The target is a PemK-like protein from Hydrogenophilia: MKEGDVVLAPFRFMDRVEKKLRPCIVIEADAVSVKVVFITSRKVDRAFETEVVLSDAEARLIGLDRASRVDFAKRDRIPRCEVKKVIGNISALPKSRLAGMFRAAKAAGLYDD

The starting binder is an antibody Fv: VH: DVQLQESGPSLVKPSQTLSLTCSVTGDSIVNERWSWIRKFPGNRLEYMGYVGFFGGTLYNPSLKSRISITRDTSKNQYYLDLNSVTTEDTATYYCANDDLDYWGQGTLVTVSA VL: DIVLTQSPATLSVTPGNSVSLSCRASQSVGNKLHWYQQKSHESPRLLIKYASKLESGIPSRFSGSGSGTDFTLSINSVETEDFGMYFCQQSLSDIYTFGGGTKLEIK

Computed backbone of the complex, before any changes:
Amino acid sequence: MKEGDVVLAPFRFMDRVEKKLRPCIVIEADAVSVKVVFITSRKVDRAFETEVVLSDAEARLIGLDRASRVDFAKRDRIPRCEVKKVIGNISALPKSRLAGMFRAAKAAGLYDD
Amino acid sequence: DVQLQESGPSLVKPSQTLSLTCSVTGDSIVNERWSWIRKFPGNRLEYMGYVGFFGGTLYNPSLKSRISITRDTSKNQYYLDLNSVTTEDTATYYCANDDLDYWGQGTLVTVSA
Amino acid sequence: DIVLTQSPATLSVTPGNSVSLSCRASQSVGNKLHWYQQKSHESPRLLIKYASKLESGIPSRFSGSGSGTDFTLSINSVETEDFGMYFCQQSLSDIYTFGGGTKLEIK
Repeated sequence: MKEGDVVLAPFRFMDRVEKKLRPCIVIEADAVSVKVVFITSRKVDRAFETEVVLSDAEARLIGLDRASRVDFAKRDRIPRCEVKKVIGNISALPKSRLAGMFRAAKAAGLYDD
Repeated sequence: DVQLQESGPSLVKPSQTLSLTCSVTGDSIVNERWSWIRKFPGNRLEYMGYVGFFGGTLYNPSLKSRISITRDTSKNQYYLDLNSVTTEDTATYYCANDDLDYWGQGTLVTVSA
Repeated sequence: DIVLTQSPATLSVTPGNSVSLSCRASQSVGNKLHWYQQKSHESPRLLIKYASKLESGIPSRFSGSGSGTDFTLSINSVETEDFGMYFCQQSLSDIYTFGGGTKLEIK
């Protein structure tokens, strides 16, 4: 797993009757864990400055099945063994979207202490 | 039209830090992962690590305690610092993109008293 | 670590003849094996990616084959400009590794 990979991982915040695999982008990886940002297919008609919306076509380039919203303010570190599958990589996106992701990550405080 | 160029000192004394710069033109460094590779006398190539889309890093475990790869997105540059060098760190150092299809010209760094 | 073993270490050939260079991986890398040429005082040059895909601008006398653990770079009708070092590289692991190289030299 490398930085930029799009992965599926189970959500573990709460005990729920049904757990769902959630798409995430890897923003840092080490031997035992990965730091990720979460992706949702909900409310894709607008985004905060900390978010990037991907169209249906763009989402499919990176292994998603529909328009999606990447939320750089919603980050977590998860054990590497809990990643179920690598489904794509953000390098397949247009450069304008990659530049937008950098701006959203900066706005979300990714480079702050 | 991506071009990479290494710069830095050609001679470093043992126990000092080897510091190199890679200047990238023709693309923004936020659009990819960027690597350092070195070639020892005797033609052995070693992948050292990368800095990625969001500033995340991956280091070869053989160098983990000594290596740092950083970047400056405003200058479109990324950097190698290798601490506590010995004569065994004498090599030609290359910067390259993640797919290793664009390489700098290489810079020979000699570690000698 | 995935170890790549190249053979032979040196290959002497008369221009016009054809050659094959071997790369063996210590474990399967699927098709994630790439070939580079490096001439004296130059940077490595990508020739073949994903075992068999010829890079743009590389002459068609170069070809690659194999999968899993055994890979071959073939040069049909070697030209004088082809002499130099050849390396294989795997990209299955997060930490890339390279073969020890094969030196192609004039006989």

The site combines the target's N-terminal M1, K2 and E3 with a hydrophobic patch that includes I27, F72, I90 and M101, flanked by the helix residues K95, L98 and F102. CDR-H2 meets E3 and the patch, CDR-H1 lies along the helix, and CDR-L3 reaches M1, K2 and R80.

Binder residues carry VH or VL, and unlabelled residues are the target's. Numbering runs sequentially along each chain. All structures and binding effects here come from computation, and only experiments could confirm them. Each trial is compared with the reference, the best design so far.

## Trial 1: VH 53 and 56, VL 93

In CDR-H2, VH F53 touches E3, G4, I90 and S91, and the VH G56 backbone hydrogen-bonds to E3. VL S93 in CDR-L3 has no stable contact. What do VH F53Y, VH G56S and VL S93G do?

Result: The modelled interaction gets stronger, and this design becomes the reference. VH Y53 additionally reaches L98. VH S56 adds hydrogen bonds to E3 and the I27 backbone and rests against E28, while VH G55 loses its backbone bond to E3. VL G93 stays uninvolved. The added contacts plausibly help, though no edit can be credited alone.

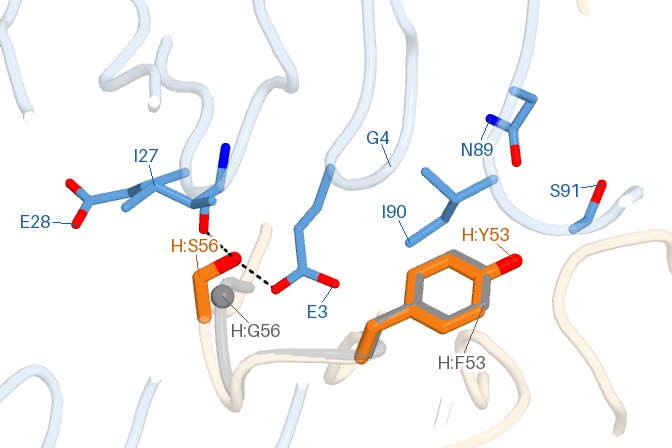
VH F53Y and VH G56S (old side chains gray, new orange) with target E3, G4, I27, E28, N89, I90 and S91 (blue). These views use one predicted model apiece and draw its polar contacts as dashes; the text counts only contacts that most of the models share.

## Trial 2: VH 32

VH E32 in CDR-H1 makes no lasting target contact. Does shortening it with VH E32D matter?

Result: The variant outperforms the reference in silico and replaces it. VH D32 also stays off the target, while VH R33 loses packing with E3 and VL Y96 with K2. The contacts do not explain the gain.

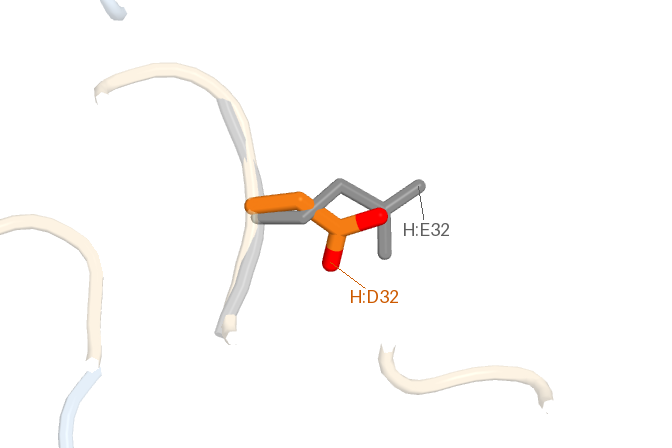
VH E32D, with no target residue near enough to draw.

## Trial 3: VH 54 and 56

VH F54 nestles against E3, I27, F72, I90 and M101, with backbone bonds to E3 and Y111. VH S56 bonds to E3 and I27. How do VH F54L and VH S56R fare?

Result: The modelled interaction gets much weaker, and no reliable complex emerges. Leucine may underfill the patch, and arginine may crowd the serine's position.

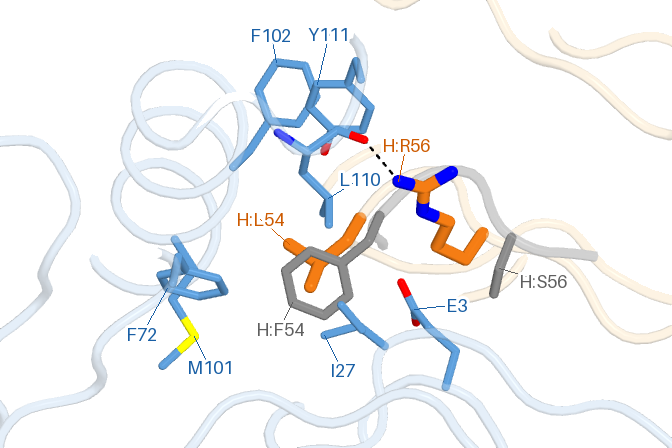
VH F54L and VH S56R with E3, I27, F72, M101 and Y111.

## Trial 4: VH 30 and 55, VL 96

VH V30 in CDR-H1 touches F102, VH G55 grazes E3, and VL Y96 in CDR-L3 hydrogen-bonds to K2. What follows from VH V30N, VH G55D and VL Y96E?

Result: The design underperforms badly in silico, and its placement is uncertain. Aspartate could repel E3, and asparagine probably suits the F102 ring less than valine does.

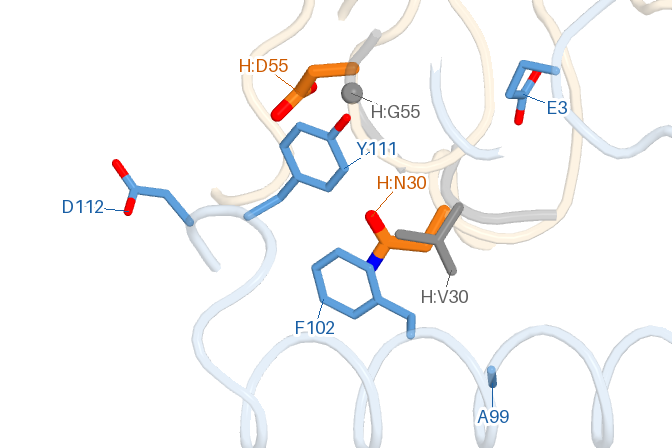
VH V30N and VH G55D with E3, A99, F102, Y111 and D112.

## Trial 5: VH 31, 53 and 54

VH N31 in CDR-H1 lies against K95 and L98, while VH Y53 and VH F54 cover I90 and its neighbours. What about VH N31S, VH Y53E and VH F54V?

Result: A far weaker modelled interaction follows, without a dependable binding mode. Removing both rings likely strips away hydrophobic packing, and glutamate brings negative charge near E3.

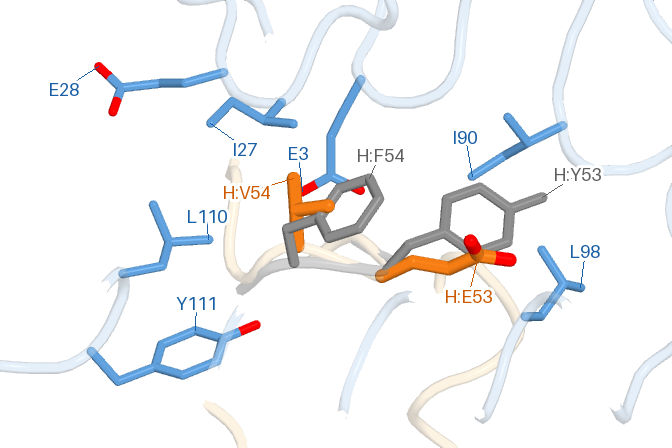
VH F54V and VH Y53E, overlaid on the earlier pose, with E3, I27, I90 and L98.

## Trial 6: VH 53 and 56

VH Y53 spans E3, G4, I90, S91 and L98, and VH S56 bonds to E3 and I27. How do VH Y53L and VH S56Q compare?

Result: They underperform by a wide margin in silico, leaving the contacts unresolved. Leucine lacks the flat ring, and glutamine may be too long to reproduce serine's hydrogen bonds.

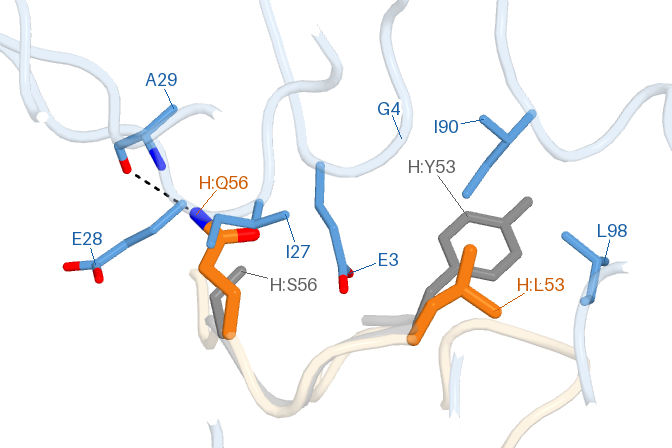
VH Y53L and VH S56Q with E3, G4, I27, E28, I90 and L98.

## Trial 7: VH 52

VH G52 in CDR-H2 only brushes E3. What does adding a side chain through VH G52T do?

Result: This edit alone makes the modelled interaction much weaker and the docking uncertain. Branched threonine may lack room beside E3, or the loop may need a backbone shape that favors glycine.

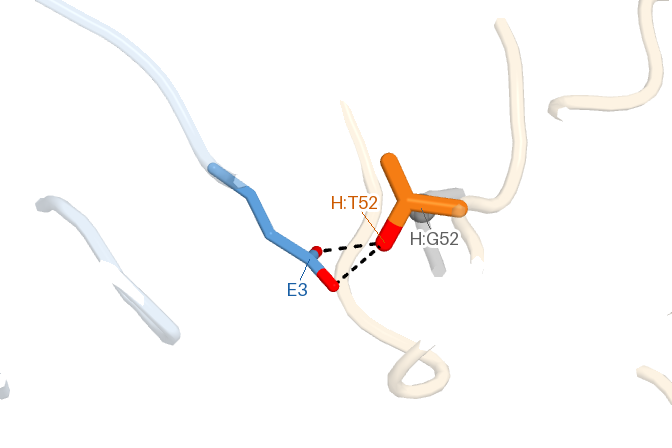
VH G52T beside E3.

## Trial 8: VH 31, 54 and 58

VH N31 touches K95 and L98, VH F54 occupies the hydrophobic patch, and VH L58 in CDR-H2 skims A29. What comes of VH N31L, VH F54D and VH L58N?

Result: In silico, the variant greatly underperforms and finds no convincing fit. The cost of burying aspartate among nonpolar residues is a likely cause, though the other edits may contribute.

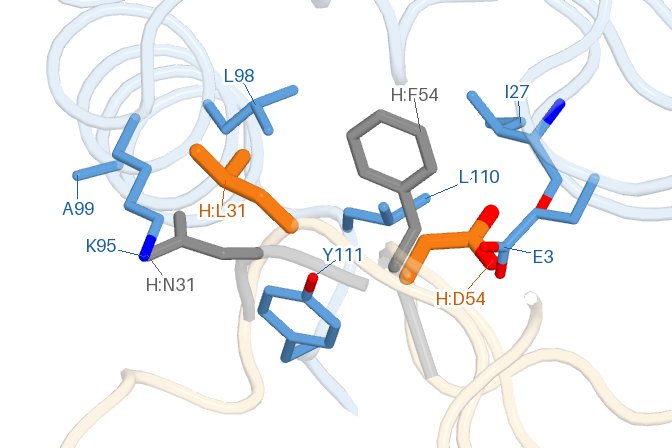
VH F54D and VH N31L, overlaid on the earlier pose, with E3, I27, K95 and L98.

## Trial 9: VH 50 and 56, VL 94

VH Y50 in CDR-H2 touches K2 and bonds to the E3 backbone, and VH S56 bonds to E3 and I27. VL D94 in CDR-L3 bonds to the M1 backbone and forms a salt bridge with R80. What happens with VH Y50K, VH S56K and VL D94M?

Result: The modelled interaction becomes far weaker, with no trustworthy geometry. Lysines might seem suited to acidic E3 and E28, but charge alone probably cannot replace well-placed polar contacts.

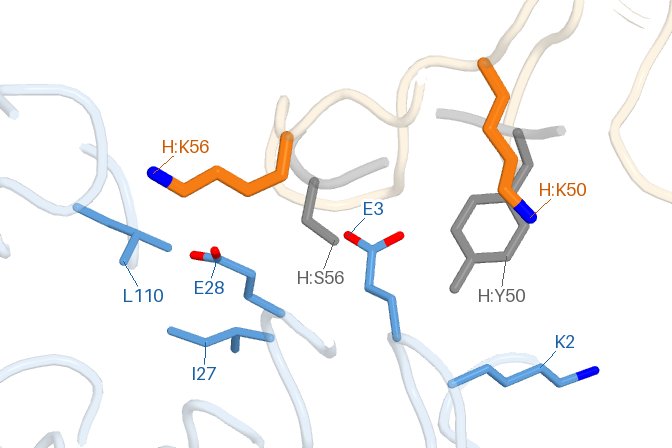
VH S56K and VH Y50K with K2, E3, I27, E28 and L110.

## Trial 10: VH 27 and 54, VL 96

VH D27 in CDR-H1 forms a salt bridge with K95, VH F54 fills the patch, and VL Y96 bonds to K2. Where do VH D27G, VH F54M and VL Y96W lead?

Result: The design underperforms severely in silico and cannot be placed reliably. Losing the carboxylate, the rigid phenyl ring or the tyrosine hydroxyl could each be responsible.

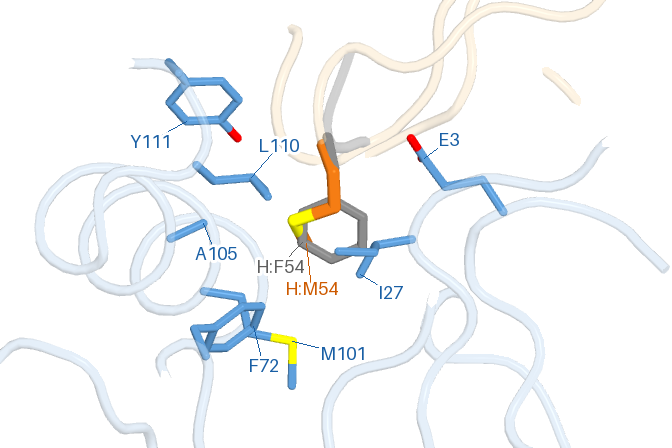
VH F54M with E3, I27, F72, M101, A105, L110 and Y111.

## Trial 11: VH 54 and 56

VH F54 contacts I27, F72, I90 and M101, and VH S56 sits against E3, I27 and E28. What if VH F54Y accompanies VH S56R?

Result: The modelled interaction is much weaker and its arrangement unclear. Arginine has now fared poorly beside both leucine and tyrosine, which casts suspicion on it, but the added hydroxyl may also cost something.

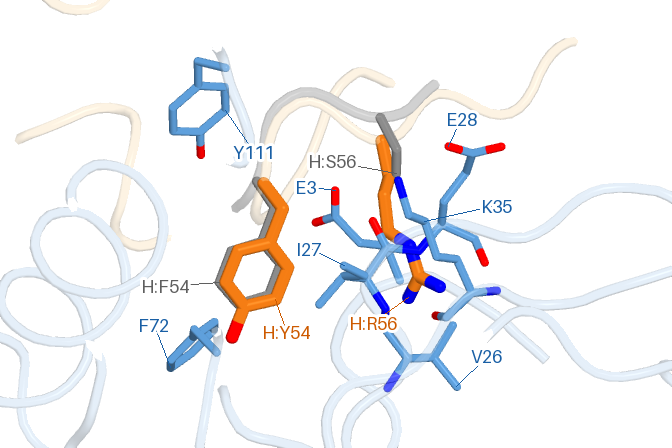
VH F54Y and VH S56R, overlaid on the earlier pose, with E3, I27, E28 and F72.

## Trial 12: VH 33

VH R33 in CDR-H1 bonds to the E3 backbone but lies against K2, which is also positive. What does removing its charge with VH R33M do?

Result: The modelled interaction gets weaker. VH M33 touches E3 without the hydrogen bond. VH F54 gains L110 but loses M101 and its bond to Y111. Arginine's bond appears to outweigh any repulsion.

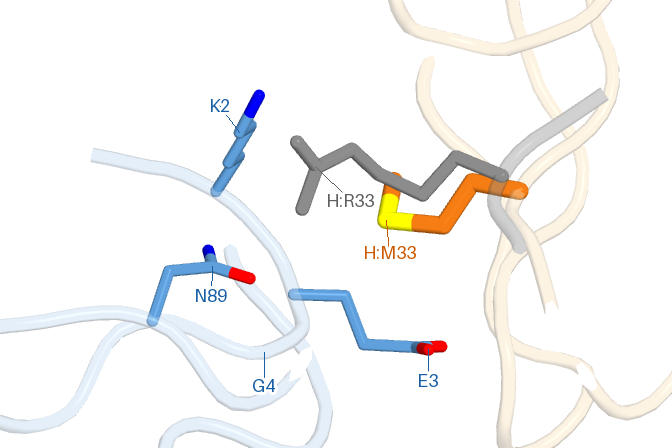
VH R33M with K2, E3, G4 and N89.

## Trial 13: VH 27 and 58, VL 96

VH D27 pairs with K95, VH L58 grazes A29, and VL Y96 bonds to K2. How do VH D27Y, VH L58V and VL Y96R fare?

Result: Together they underperform heavily in silico. VH Y27 touches K95 without a salt bridge, and the other two new residues make no lasting contact. VH Y50 loses K2 and its bond to E3, and VH N31 loses L98. The missing salt bridge and a new positive charge near K2 are plausible causes.

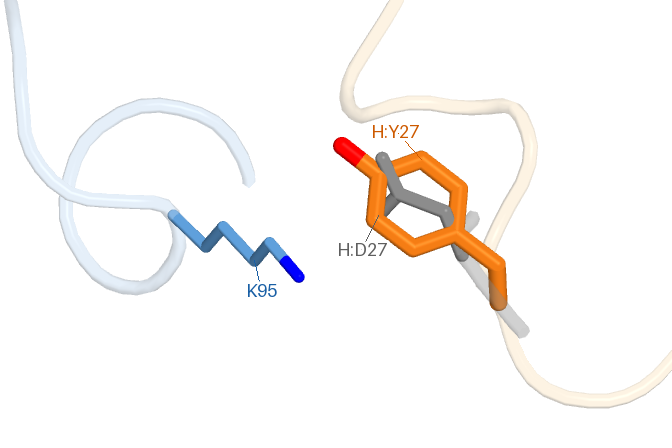
VH D27Y beside K95.

## Trial 14: VH 31 and 99

VH N31 rests against K95 and L98, while VH D99 in CDR-H3 has no stable target partner. What do VH N31I and VH D99N change?

Result: A stronger modelled interaction makes this the new reference. VH I31 keeps the same partners, and VH N99 stays clear of the target. Isoleucine may better match L98 and the hydrocarbon stem of K95, although removing the aspartate's charge could also contribute.

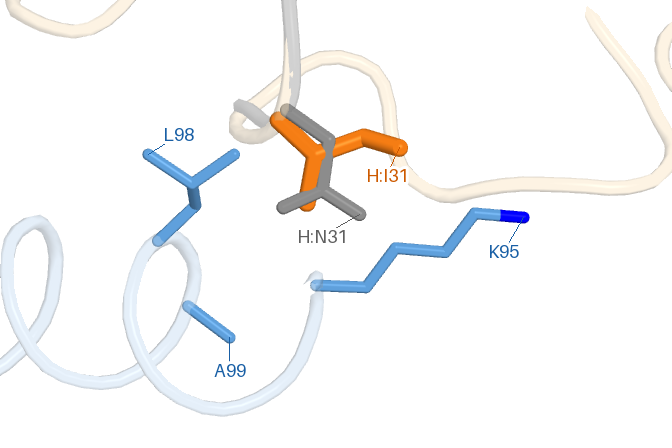
VH N31I with K95, L98 and A99.

## Trial 15: VH 54

VH F54 now touches L110 as well as E3, I27, F72, I90 and M101. What does VH F54V do alone?

Result: The modelled interaction gets far weaker, and no credible complex forms. Hydrophobicity seems insufficient here, as valine is probably too short to span the patch.

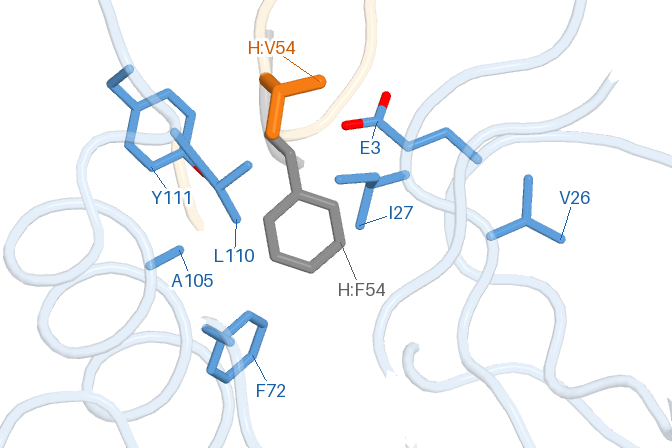
VH F54V with E3, V26, I27, F72, A105, L110 and Y111.

## Trial 16: VH 31, VL 94

VH I31 touches K95 and L98, and VL D94 contacts M1 and K2 while pairing with R80. What about the smaller residues of VH I31G and VL D94S?

Result: This pair underperforms in silico. VH G31 only skims L98, and VL S94 retains just the bond to the M1 backbone. Lost helix packing, the lost salt bridge or both likely explain it.

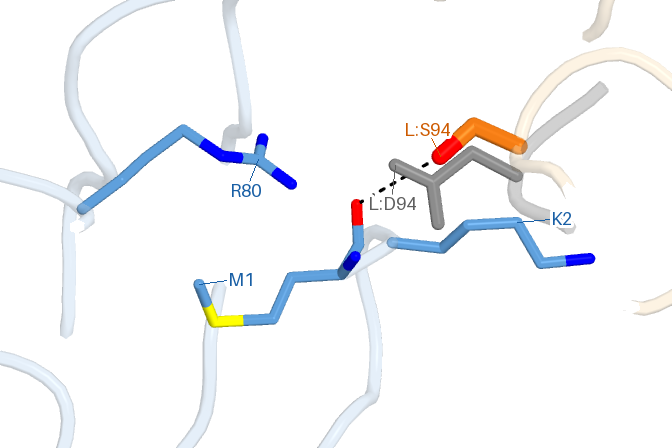
VL D94S with M1, K2 and R80.

## Trial 17: VH 54

The VH F54 ring reaches across the patch to M101 and L110. How does VH F54Y fare by itself?

Result: The modelled interaction is weaker. VH Y54 keeps E3, I27, F72 and I90 and gains A105, but loses M101, L110 and the bond to Y111. VH Y53 also loses S91. The hydroxyl may shift the ring in these nonpolar surroundings. The steeper drop in trial 11 suggests a further cost from VH S56R, although the references differ.

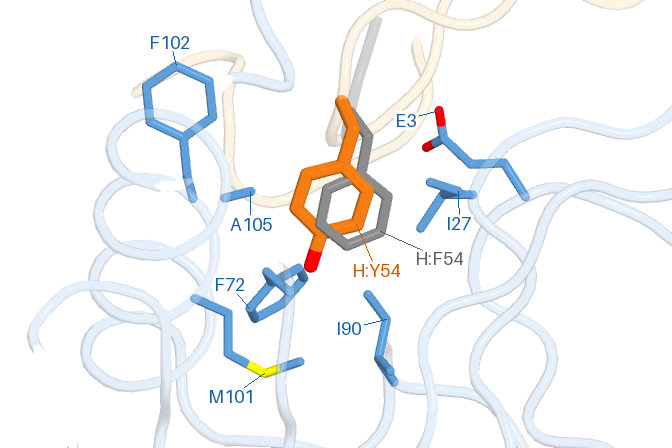
VH F54Y with E3, I27, F72, I90, M101, F102 and A105.

## Trial 18: VH 27 and 53, VL 96

VH D27 pairs with K95, VH Y53 covers I90 and L98 while its backbone bonds to E3, and VL Y96 bonds to K2. What follows from VH D27Q, VH Y53P and VL Y96E?

Result: The variant underperforms sharply in silico, with its position in doubt. Proline has neither an aromatic ring nor a backbone NH, so it may disrupt the hold on E3, and glutamine cannot form the salt bridge.

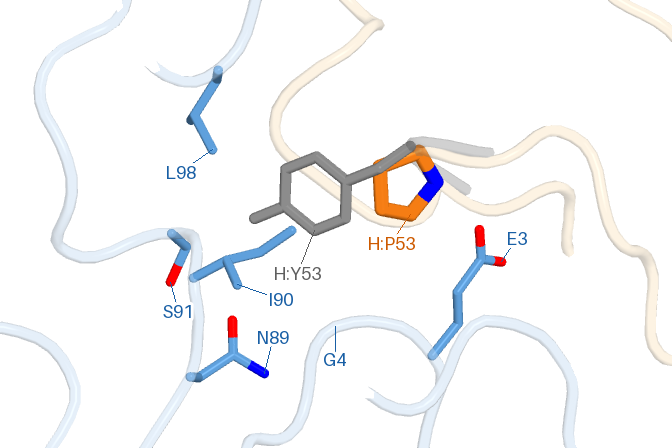
VH Y53P with E3, G4, N89, I90, S91 and L98.

## Which design comes out best?

The design from trial 14 far outperforms the start in silico, and its interface is predicted with confidence. It carries VH N31I, VH E32D, VH F53Y, VH G56S, VH D99N and VL S93G.

Final design: VH: DVQLQESGPSLVKPSQTLSLTCSVTGDSIVIDRWSWIRKFPGNRLEYMGYVGYFGSTLYNPSLKSRISITRDTSKNQYYLDLNSVTTEDTATYYCANDNLDYWGQGTLVTVSA VL: DIVLTQSPATLSVTPGNSVSLSCRASQSVGNKLHWYQQKSHESPRLLIKYASKLESGIPSRFSGSGSGTDFTLSINSVETEDFGMYFCQQSLGDIYTFGGGTKLEIK

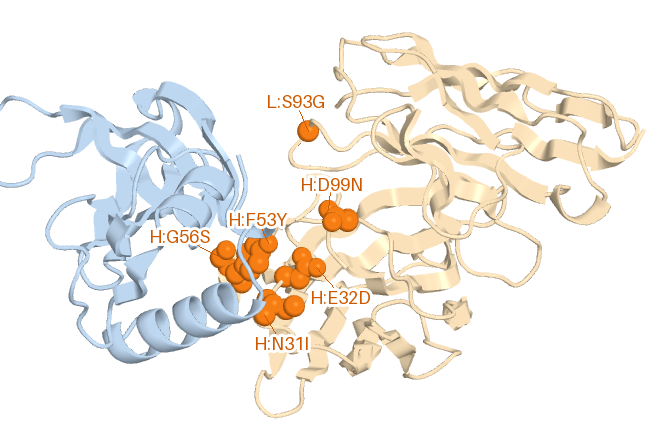
The final complex, with the target pale blue, the binder pale orange and side chains changed from the start as orange spheres.

## What does this target want from a binder?

The predictions favor a CDR-H2 that hydrogen-bonds to E3 while covering the hydrophobic patch. Single edits support phenylalanine at VH 54 and glycine at VH 52, along with arginine at VH 33 and, for unclear reasons, aspartate over glutamate at VH 32.

Combined edits point more tentatively to tyrosines at VH 50 and VH 53, a small hydrogen-bonding serine at VH 56, and isoleucine at VH 31 against the helix. At the rim, the favored design keeps VH D27 paired with K95, VL D94 with R80, and VL Y96 bonded to K2.

The predictions disfavor smaller or more polar side chains at VH 54 and added bulk at VH 52. With less certainty, they also argue against long side chains at VH 56, loss of the aromatic ring at VH 53, charge at VL 96, and removal of either salt bridge.